# Designing a nanobody against a histidine kinase dimerisation domain

The binder covered a largely helical surface of a signal transduction histidine kinase dimerisation/phosphoacceptor domain-containing protein from a Betaproteobacteria bacterium. Small and hydrophobic residues lay in the middle of this surface, with charged side chains around them. All structures were modelled, and every verdict on binding was a prediction drawn from the modelled interface.

Target sequence: MMSSHPDHPISEAGSRASEHAAQEVRRLMHELMNQLEIISGCAHLVGLHPALGTTERDDIQRILSAVGQSRALAQDLGQRLISPGQ

Starting binder, a 122-residue nanobody: EVQLQASGGGFVQPGGSLRLSCAASGATSSNYVMGWFRQAPGKEREFVSAILVTGGGHHYYADSVKGRFTISRDNSKNTVYLQMNSLRAEDTATYYCAWTDARSTDLEPAYWGQGTQVTVSS

Folding the sequences together gives this model.
């Protein structure tokens, strides 16, 4: 068991701070994912507007693509910070 | 896959009202847009109204139906409604409900119902 060796006192305080930080990261990721879902939904609603031209539809698709990439990045970041060996 | 069952069409006089329903089953996503489109004979299918099922229920109407039609949702039944008031002859069409996963980058609906006929005639 290597976890509590020479840096024990500071490592224990660091470990509790790290667990608190991981819980905060998880909470913030959940909130971010919720906001990304709202952005995706609203973009789709706007995309259904019959008066949209080609430029506006292209911009909406760029928004949806960027949301998808942001979702993937957030999930990757969360995995790296919370469950390194997942 | 999502299955959509549309109902509530019929014959009505101008100025009358009808309420359409669209029940969704088989959805695995919790964030989606459902909407209504209509198509009259010889015309292109046109957008009527849509609603986002999460995030406060944001919704949208085509200009031709604003103030007369109201879209709503019952989350407990996975059903979307279109209340159509002050109906006019130009509202005569087959009404189709549609479903789109909000995560998709495709702006076209992924699933369509079979349609329900609305006929407004004197």

Numbering runs sequentially along each chain, not by an antibody scheme. On the target, the site ran from Glu37 past Gly41 and His44 to Pro50, and along a second helical stretch from Arg57 to Arg71. Every replacement was made in the binder's variable loops, CDR1 to CDR3.

## 1. Leu107Ile

Leu107, in CDR3, rested against the target's Arg57, Ile60 and Gln61. In the presence of Leu107Ile, predicted binding appeared enhanced, and this variant became the current lead. Isoleucine kept those neighbours, reached target Gly47 and made a backbone hydrogen bond to Gln61. Branching closer to the backbone probably suited this patch, although binder His58 lost its packing on target Cys42, and Ala102 its bond to target His44.

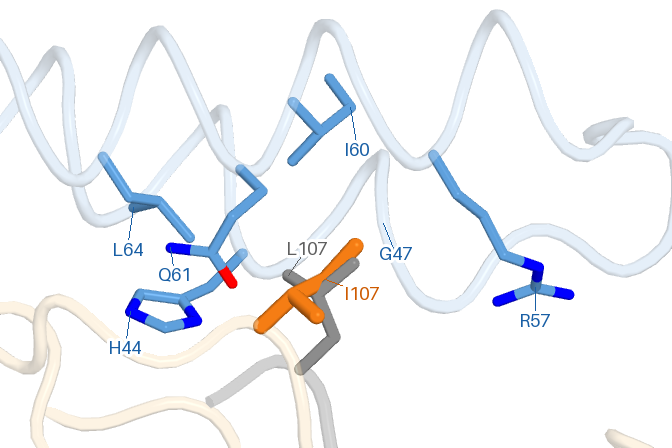
Leu107Ile near Gly47, Arg57, Ile60 and Gln61, with the old side chain gray, the new one orange and target residues blue. Throughout, dashed lines are the polar contacts of just the one model drawn; only those that persist from model to model count as bonds in the text.

## 2. Ala102Thr

Ala102, in CDR3, made a backbone hydrogen bond to target Ser40. There was reason to expect that Ala102Thr made binding weaker. Threonine bonded to the target's Glu37 and His44 and touched Gly41, but the Ser40 bond disappeared, as did Ile107's bond to Gln61. The new polar contacts may have pulled the loop out of position.

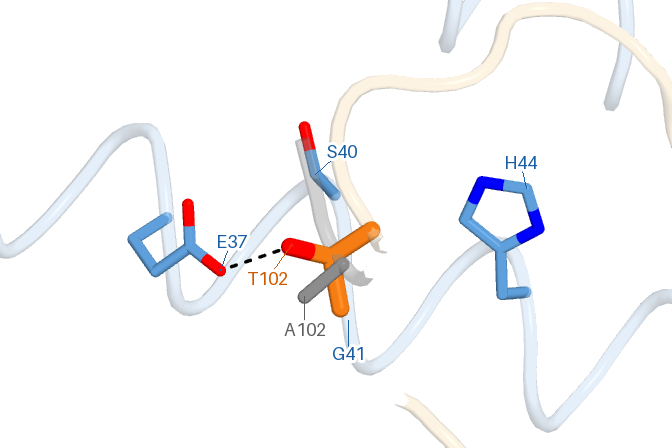
Ala102Thr beside target Glu37, Ser40, Gly41 and His44.

## 3. Arg103His

Arg103, in CDR3, lay against the target's Glu37 and Arg71, close to the latter's like charge. With Arg103His, the modelled binder might well bind less avidly. Histidine touched both residues and hydrogen-bonded to Glu37, but, being shorter and mostly neutral, probably complemented that acid less well.

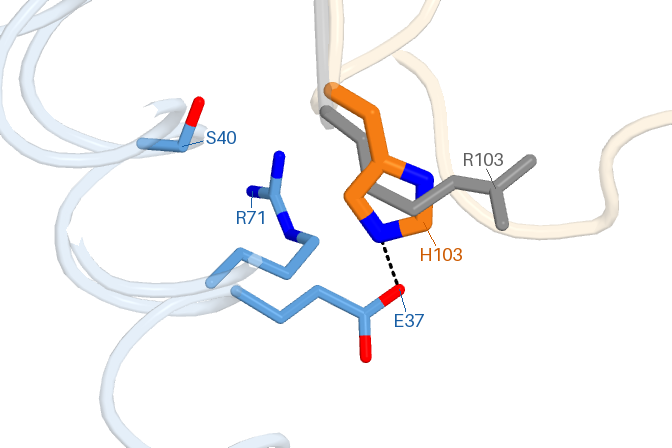
Arg103His with target Glu37 and Arg71.

## 4. Val53Ser, His58Leu, Ala102Val and Arg103Ser

In CDR2, Val53 had no lasting contact and His58 leaned on target Leu45. Ala102 bonded to target Ser40, and Arg103 spanned Glu37 and Arg71. With these replacements, predicted affinity fell. Neither serine engaged the target, Leu58 only grazed it, and Val102's backbone bonded to His44 instead. Losing arginine plausibly contributed, but the effects could not be separated.

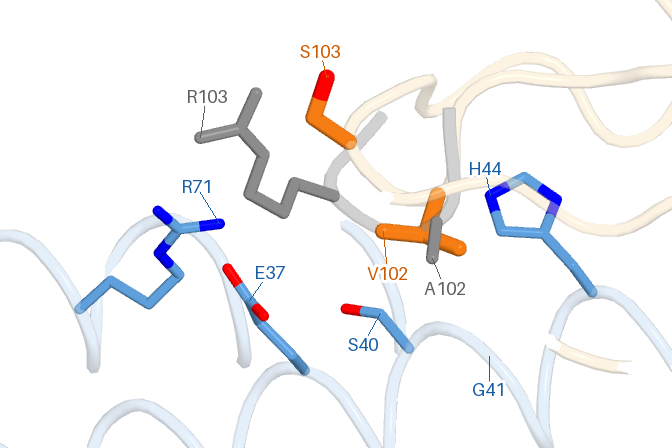
Ala102Val and Arg103Ser near target Glu37, Ser40, His44 and Arg71.

## 5. Arg103Gly

This replacement removed the side chain lying across the target's Glu37 and Arg71. As for the prediction, the binder ended up binding worse. Glycine merely brushed target Ser40, suggesting that arginine's contacts were worth more than relief from its repulsion with Arg71.

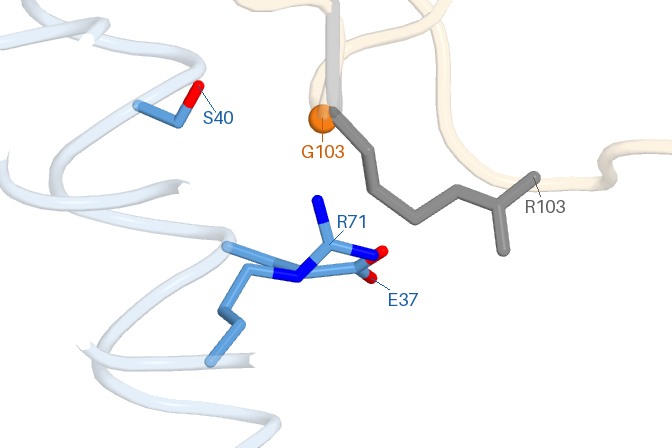
Arg103Gly near target Glu37, Ser40 and Arg71.

## 6. Arg103Glu

Here the charge between the target's Glu37 and Arg71 was reversed. The prediction placed Arg103Glu far below the current lead. Glutamate formed a salt bridge with Arg71 but sat near the like charge of Glu37, while binder Asn31 lost its hydrogen bond to Glu37 and Ile107 lost contacts too. Accommodating Glu37 apparently mattered more than pairing with Arg71.

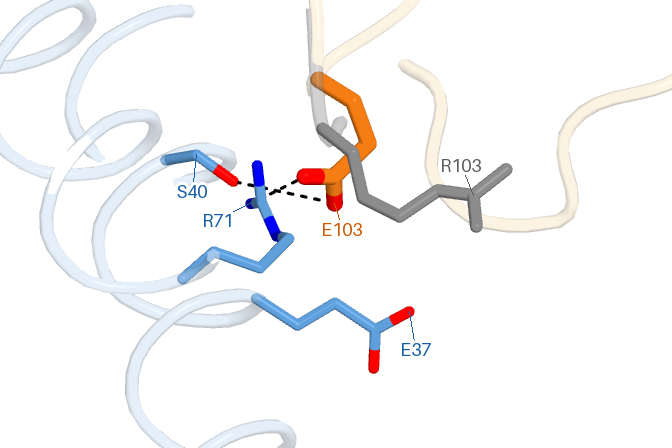
Arg103Glu with target Glu37 and Arg71.

## 7. Thr100Ser, Ala102Lys, Asp106Glu and Pro109Ile

Within CDR3, Thr100 touched target His44 and Ala102 bonded to Ser40. Asp106 skimmed the target's His44, Gln61 and Leu64, and Pro109 skimmed Leu48. With these replacements present, predicted binding appeared greatly diminished. No reliable binding arrangement emerged, so crowding by the long lysine remained only a guess.

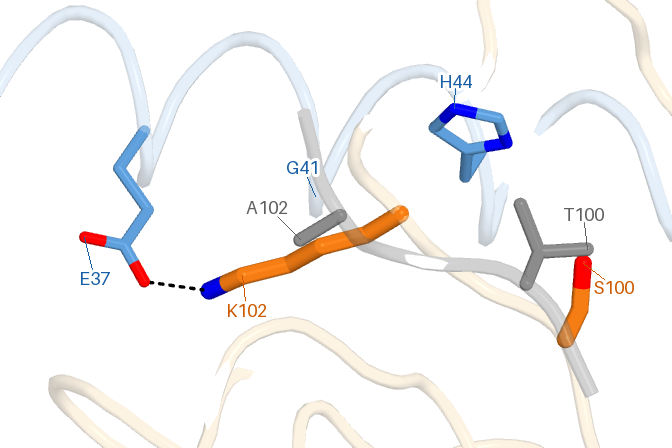
Ala102Lys and Thr100Ser near target Glu37, Gly41 and His44.

## 8. Val33Ser, Ile51Arg, Arg103Leu and Asp106Met

Val33, in CDR1, rested on target His44, and Ile51, in CDR2, grazed Leu45. Arg103 met the target's Glu37 and Arg71, while Asp106 made only glancing contact. There was reason to expect much weaker binding from this combination. The binder could not be placed with confidence, leaving no contacts to explain the decline.

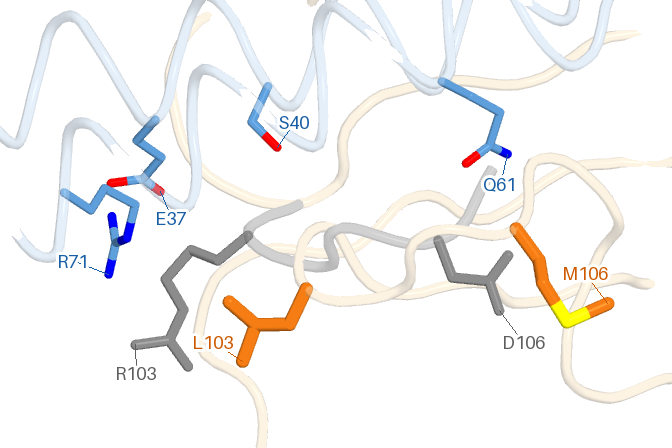
Arg103Leu and Asp106Met with target Glu37, Gln61 and Arg71.

## 9. Val33Leu, Leu52Arg, Arg103Ser and Asp106Ser

Leu52, in CDR2, covered the target's Gly41 and Cys42, near Val33 on His44. Arg103 lay on target Glu37 and Arg71, and Asp106 was peripheral. So altered, the modelled binder might well bind far less avidly. Its placement was again uncertain, though a charged arginine over a mostly nonpolar patch could have been one cost.

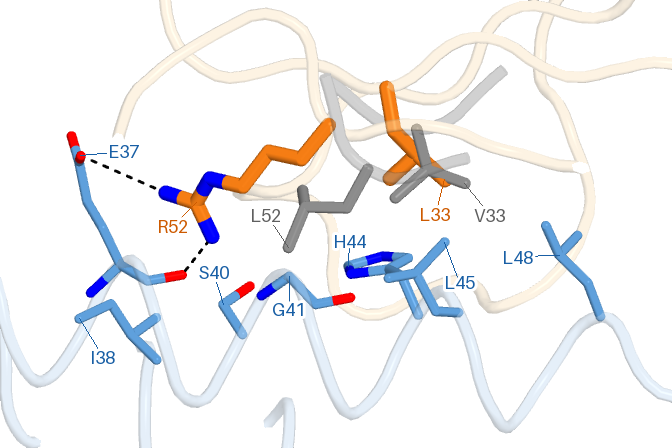
Leu52Arg and Val33Leu near target Gly41, His44 and Leu45.

## 10. Asp106Asn

Asp106 lightly touched the target's His44, Gln61 and Leu64. With Asp106Asn, predicted affinity stayed about where it was, and the current lead was retained. Asparagine made the same faint contacts, so the negative charge seemed dispensable.

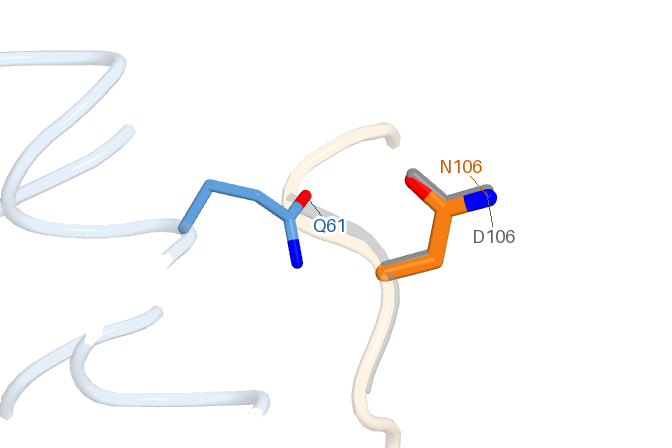
Asp106Asn beside target Gln61.

## 11. Asn31Asp, Ile51Ala, Asp101Ser and Arg103Tyr

Asn31, in CDR1, hydrogen-bonded to target Glu37, which Arg103 also touched. Ile51 and Asp101 grazed the target's Leu45 and His44, respectively. As for this set, the binder was predicted to bind far worse. Tyr103 bonded to Glu37 and kept contact with Arg71, but Asp31 put another acid against Glu37. That repulsion was a plausible, though untested, cause.

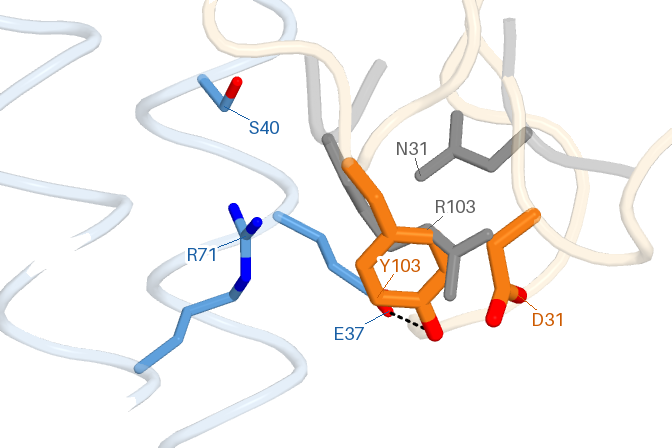
Arg103Tyr and Asn31Asp with target Glu37 and Arg71.

## 12. Ser104Thr

Ser104, in CDR3, made a backbone hydrogen bond to target His44. The prediction put Ser104Thr below the current lead. That bond survived and Ala102 gained contact with His44, but Arg103 lost its packing on the target's Glu37 and Arg71. The added methyl group may have nudged the loop aside.

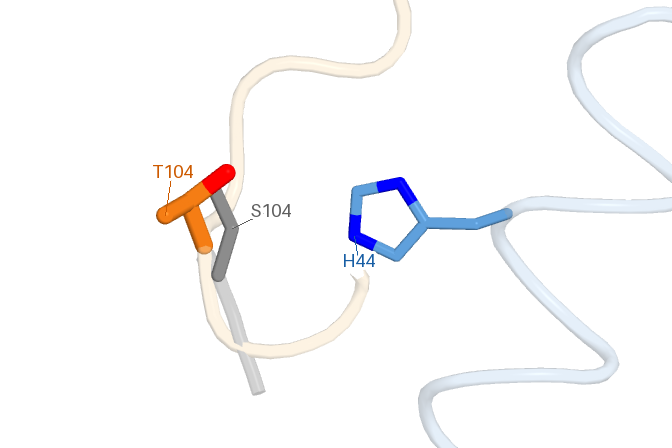
Ser104Thr beside target His44.

## 13. Asn31Lys, Val33Pro, Arg103Trp and Thr105Pro

Asn31 and Arg103 engaged target Glu37, and Val33 touched His44. Thr105, in CDR3, rested on target Leu64 and bonded through its backbone to Gln61. In the presence of these replacements, predicted binding appeared sharply diminished. Lys31 formed a salt bridge with Glu37, and Pro33 and Trp103 broadened their contacts, but Pro105 lost the Gln61 bond and most of its packing. The prolines may have distorted their loops.

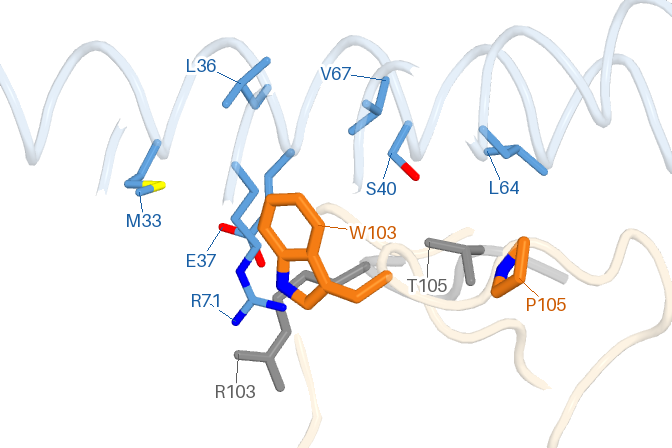
Arg103Trp and Thr105Pro near target Leu36, Glu37, Leu64, Val67 and Arg71.

## 14. Ala102Gly

Ala102's backbone bonded to target Ser40. There was reason to expect that Ala102Gly made binding much weaker. The bond persisted, so the contacts did not explain the drop. Removing the methyl group may have loosened the loop or left a gap.

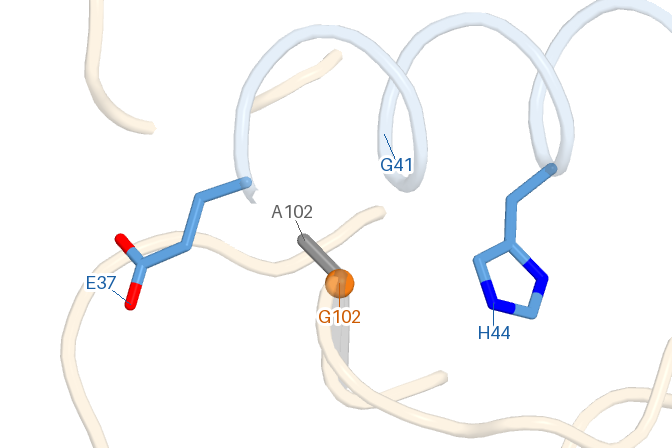
Ala102Gly near target Glu37, Gly41 and His44.

## 15. Val33Pro, Leu52Phe, His58Lys and Ala102Leu

Val33 touched target His44, Leu52 covered Gly41 and Cys42, His58 met Leu45, and Ala102 bonded to Ser40. With this combination, the modelled binder might well hold the target far less avidly. Phe52 spread onto target Ile38 and Leu45, but Lys58 only skimmed Leu45, Leu102 lacked the Ser40 bond, and Asn31 and Arg103 lost contacts with Glu37. The added bulk possibly prevented a close fit.

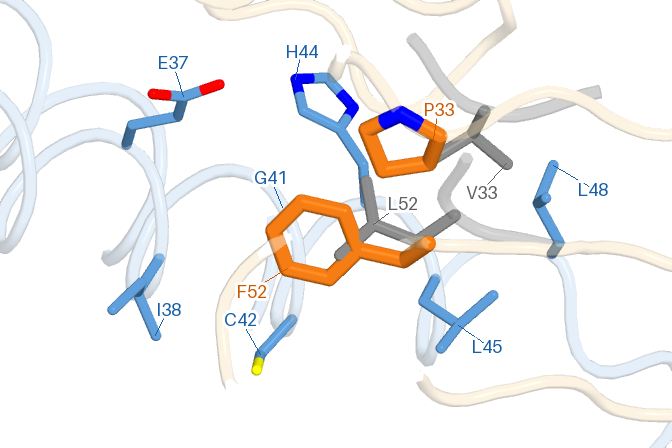
Leu52Phe and Val33Pro near target Ile38, Gly41, Cys42 and Leu45.

## 16. Leu52Phe, Ser104Gly, Ile107Ser and Pro109Gln

Leu52 lay over target Gly41 and Cys42, Ser104 bonded to His44, and Pro109 brushed Leu48. Ile107 nestled among the target's Gly47, Arg57, Ile60 and Gln61. With these replacements, predicted affinity fell steeply. Ser107 offered only a hydrogen bond to Gln61, and the binder shifted, losing framework contacts with target Leu48, His49 and Pro50. Loss of isoleucine's hydrophobic packing was one likely contributor.

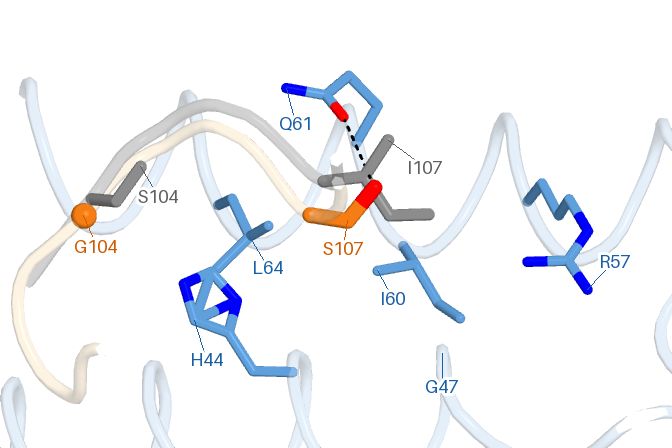
Ile107Ser and Ser104Gly near target His44, Gly47, Ile60 and Gln61.

## 17. Val33Glu, Arg103Thr, Ile107Tyr and Pro109Asn

Val33 touched target His44, Arg103 spanned Glu37 and Arg71, Ile107 occupied the patch around Ile60, and Pro109 skimmed Leu48. As for this variant, it ended up binding far worse in the prediction. No dependable complex was obtained, and no single replacement could be blamed.

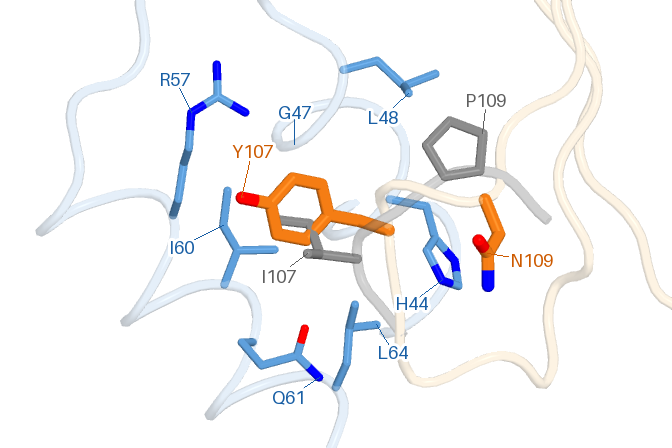
Ile107Tyr and Pro109Asn near target Gly47, Leu48, Arg57 and Ile60.

## 18. Gly55Ser, Ala102Val, Glu108Asp and Pro109Ser

Gly55, in CDR2, and Glu108, in CDR3, had no persistent target contacts. Ala102 bonded to target Ser40, and Pro109 grazed Leu48. The prediction placed this variant above the current lead, and all four replacements were carried forward.

Val102 kept the Ser40 bond while packing against the target's Glu37 and Gly41, Asp108 formed a salt bridge with Arg57, and both serines touched only lightly. Framework contacts around target Leu48 to Pro50 rearranged. The added packing and charge pairing probably helped, but neither was isolated, and Val102 had also appeared in the weaker variant 4.

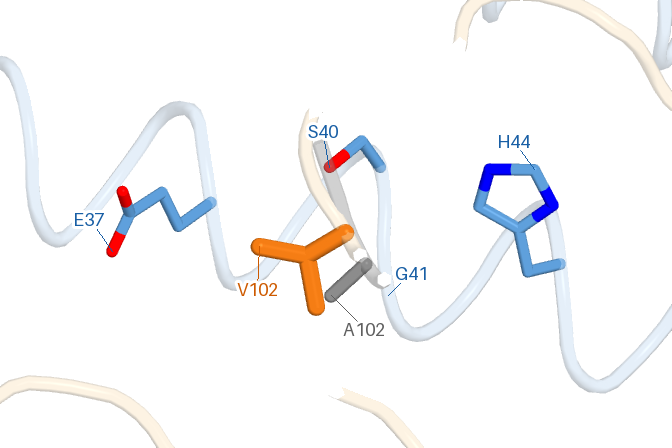
Ala102Val beside target Glu37, Ser40, Gly41 and His44.

## 19. Val102Ala, Arg103Tyr, Asp106Thr and Ile107Leu

In the current lead, Val102 covered target Glu37 and Gly41, and Arg103 formed a salt bridge with Glu37. Asp106 remained peripheral, and Ile107 reached target Gly47. In the presence of these replacements, predicted binding appeared diminished. Ala102 lost valine's packing, Tyr103 engaged only target Arg71, and Leu107 traded Gly47 for Leu64. The salt bridges from binder positions 103 and 108 both vanished, which probably added to the cost.

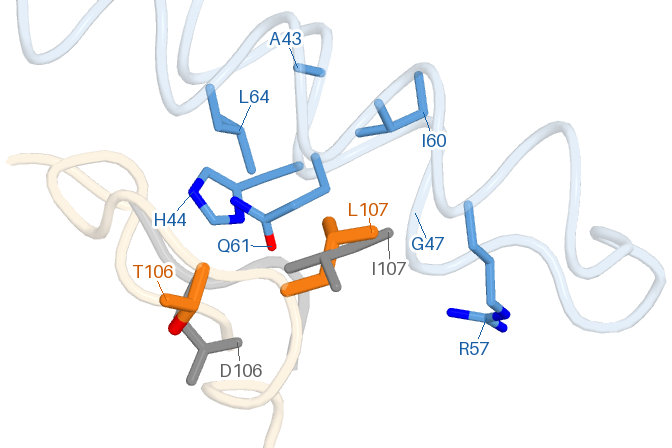
Ile107Leu and Asp106Thr near target Gly47, Arg57, Ile60 and Leu64.

## What the target wanted from a binder

Variant 18 was the best overall, carrying Gly55Ser, Ala102Val, Leu107Ile, Glu108Asp and Pro109Ser. It was predicted to bind far better than the starting design, with moderate confidence in its modelled interface.

Final sequence: EVQLQASGGGFVQPGGSLRLSCAASGATSSNYVMGWFRQAPGKEREFVSAILVTSGGHHYYADSVKGRFTISRDNSKNTVYLQMNSLRAEDTATYYCAWTDVRSTDIDSAYWGQGTQVTVSS

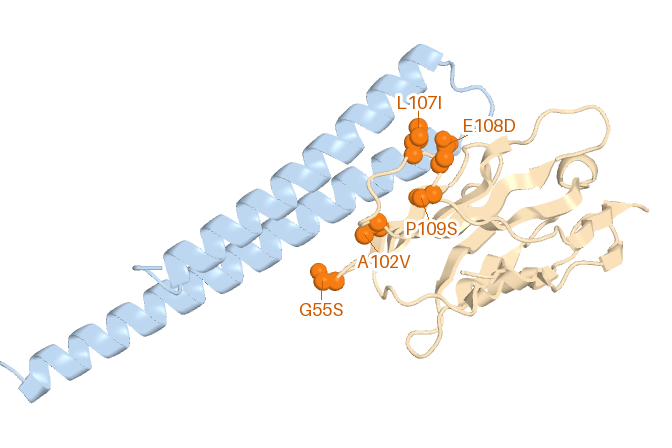
The final complex, with the target pale blue, the binder pale orange and side chains differing from the start as orange spheres.

The predictions favored an interface carried mainly by CDR3. They preferred isoleucine at 107 against the target's Gly47 and Ile60, and arginine at 103 beside Glu37 despite the nearby Arg71. Binder Ser104 and Thr105 supplied backbone bonds to target His44 and Gln61. Compact, nonpolar valine at 102 and an aspartate at 108 facing target Arg57 were supported only in combination. Outside CDR3, Asn31 bonded to target Glu37, while Val33, Leu52 and framework aromatics covered the strip from Gly41 to His49.

Position 106 tolerated losing its charge. The predictions argued against acids beside target Glu37, glycine or threonine at 102, histidine or glycine at 103, and threonine at 104. Extra contacts tended not to pay when they came at the expense of those already holding CDR3 in place.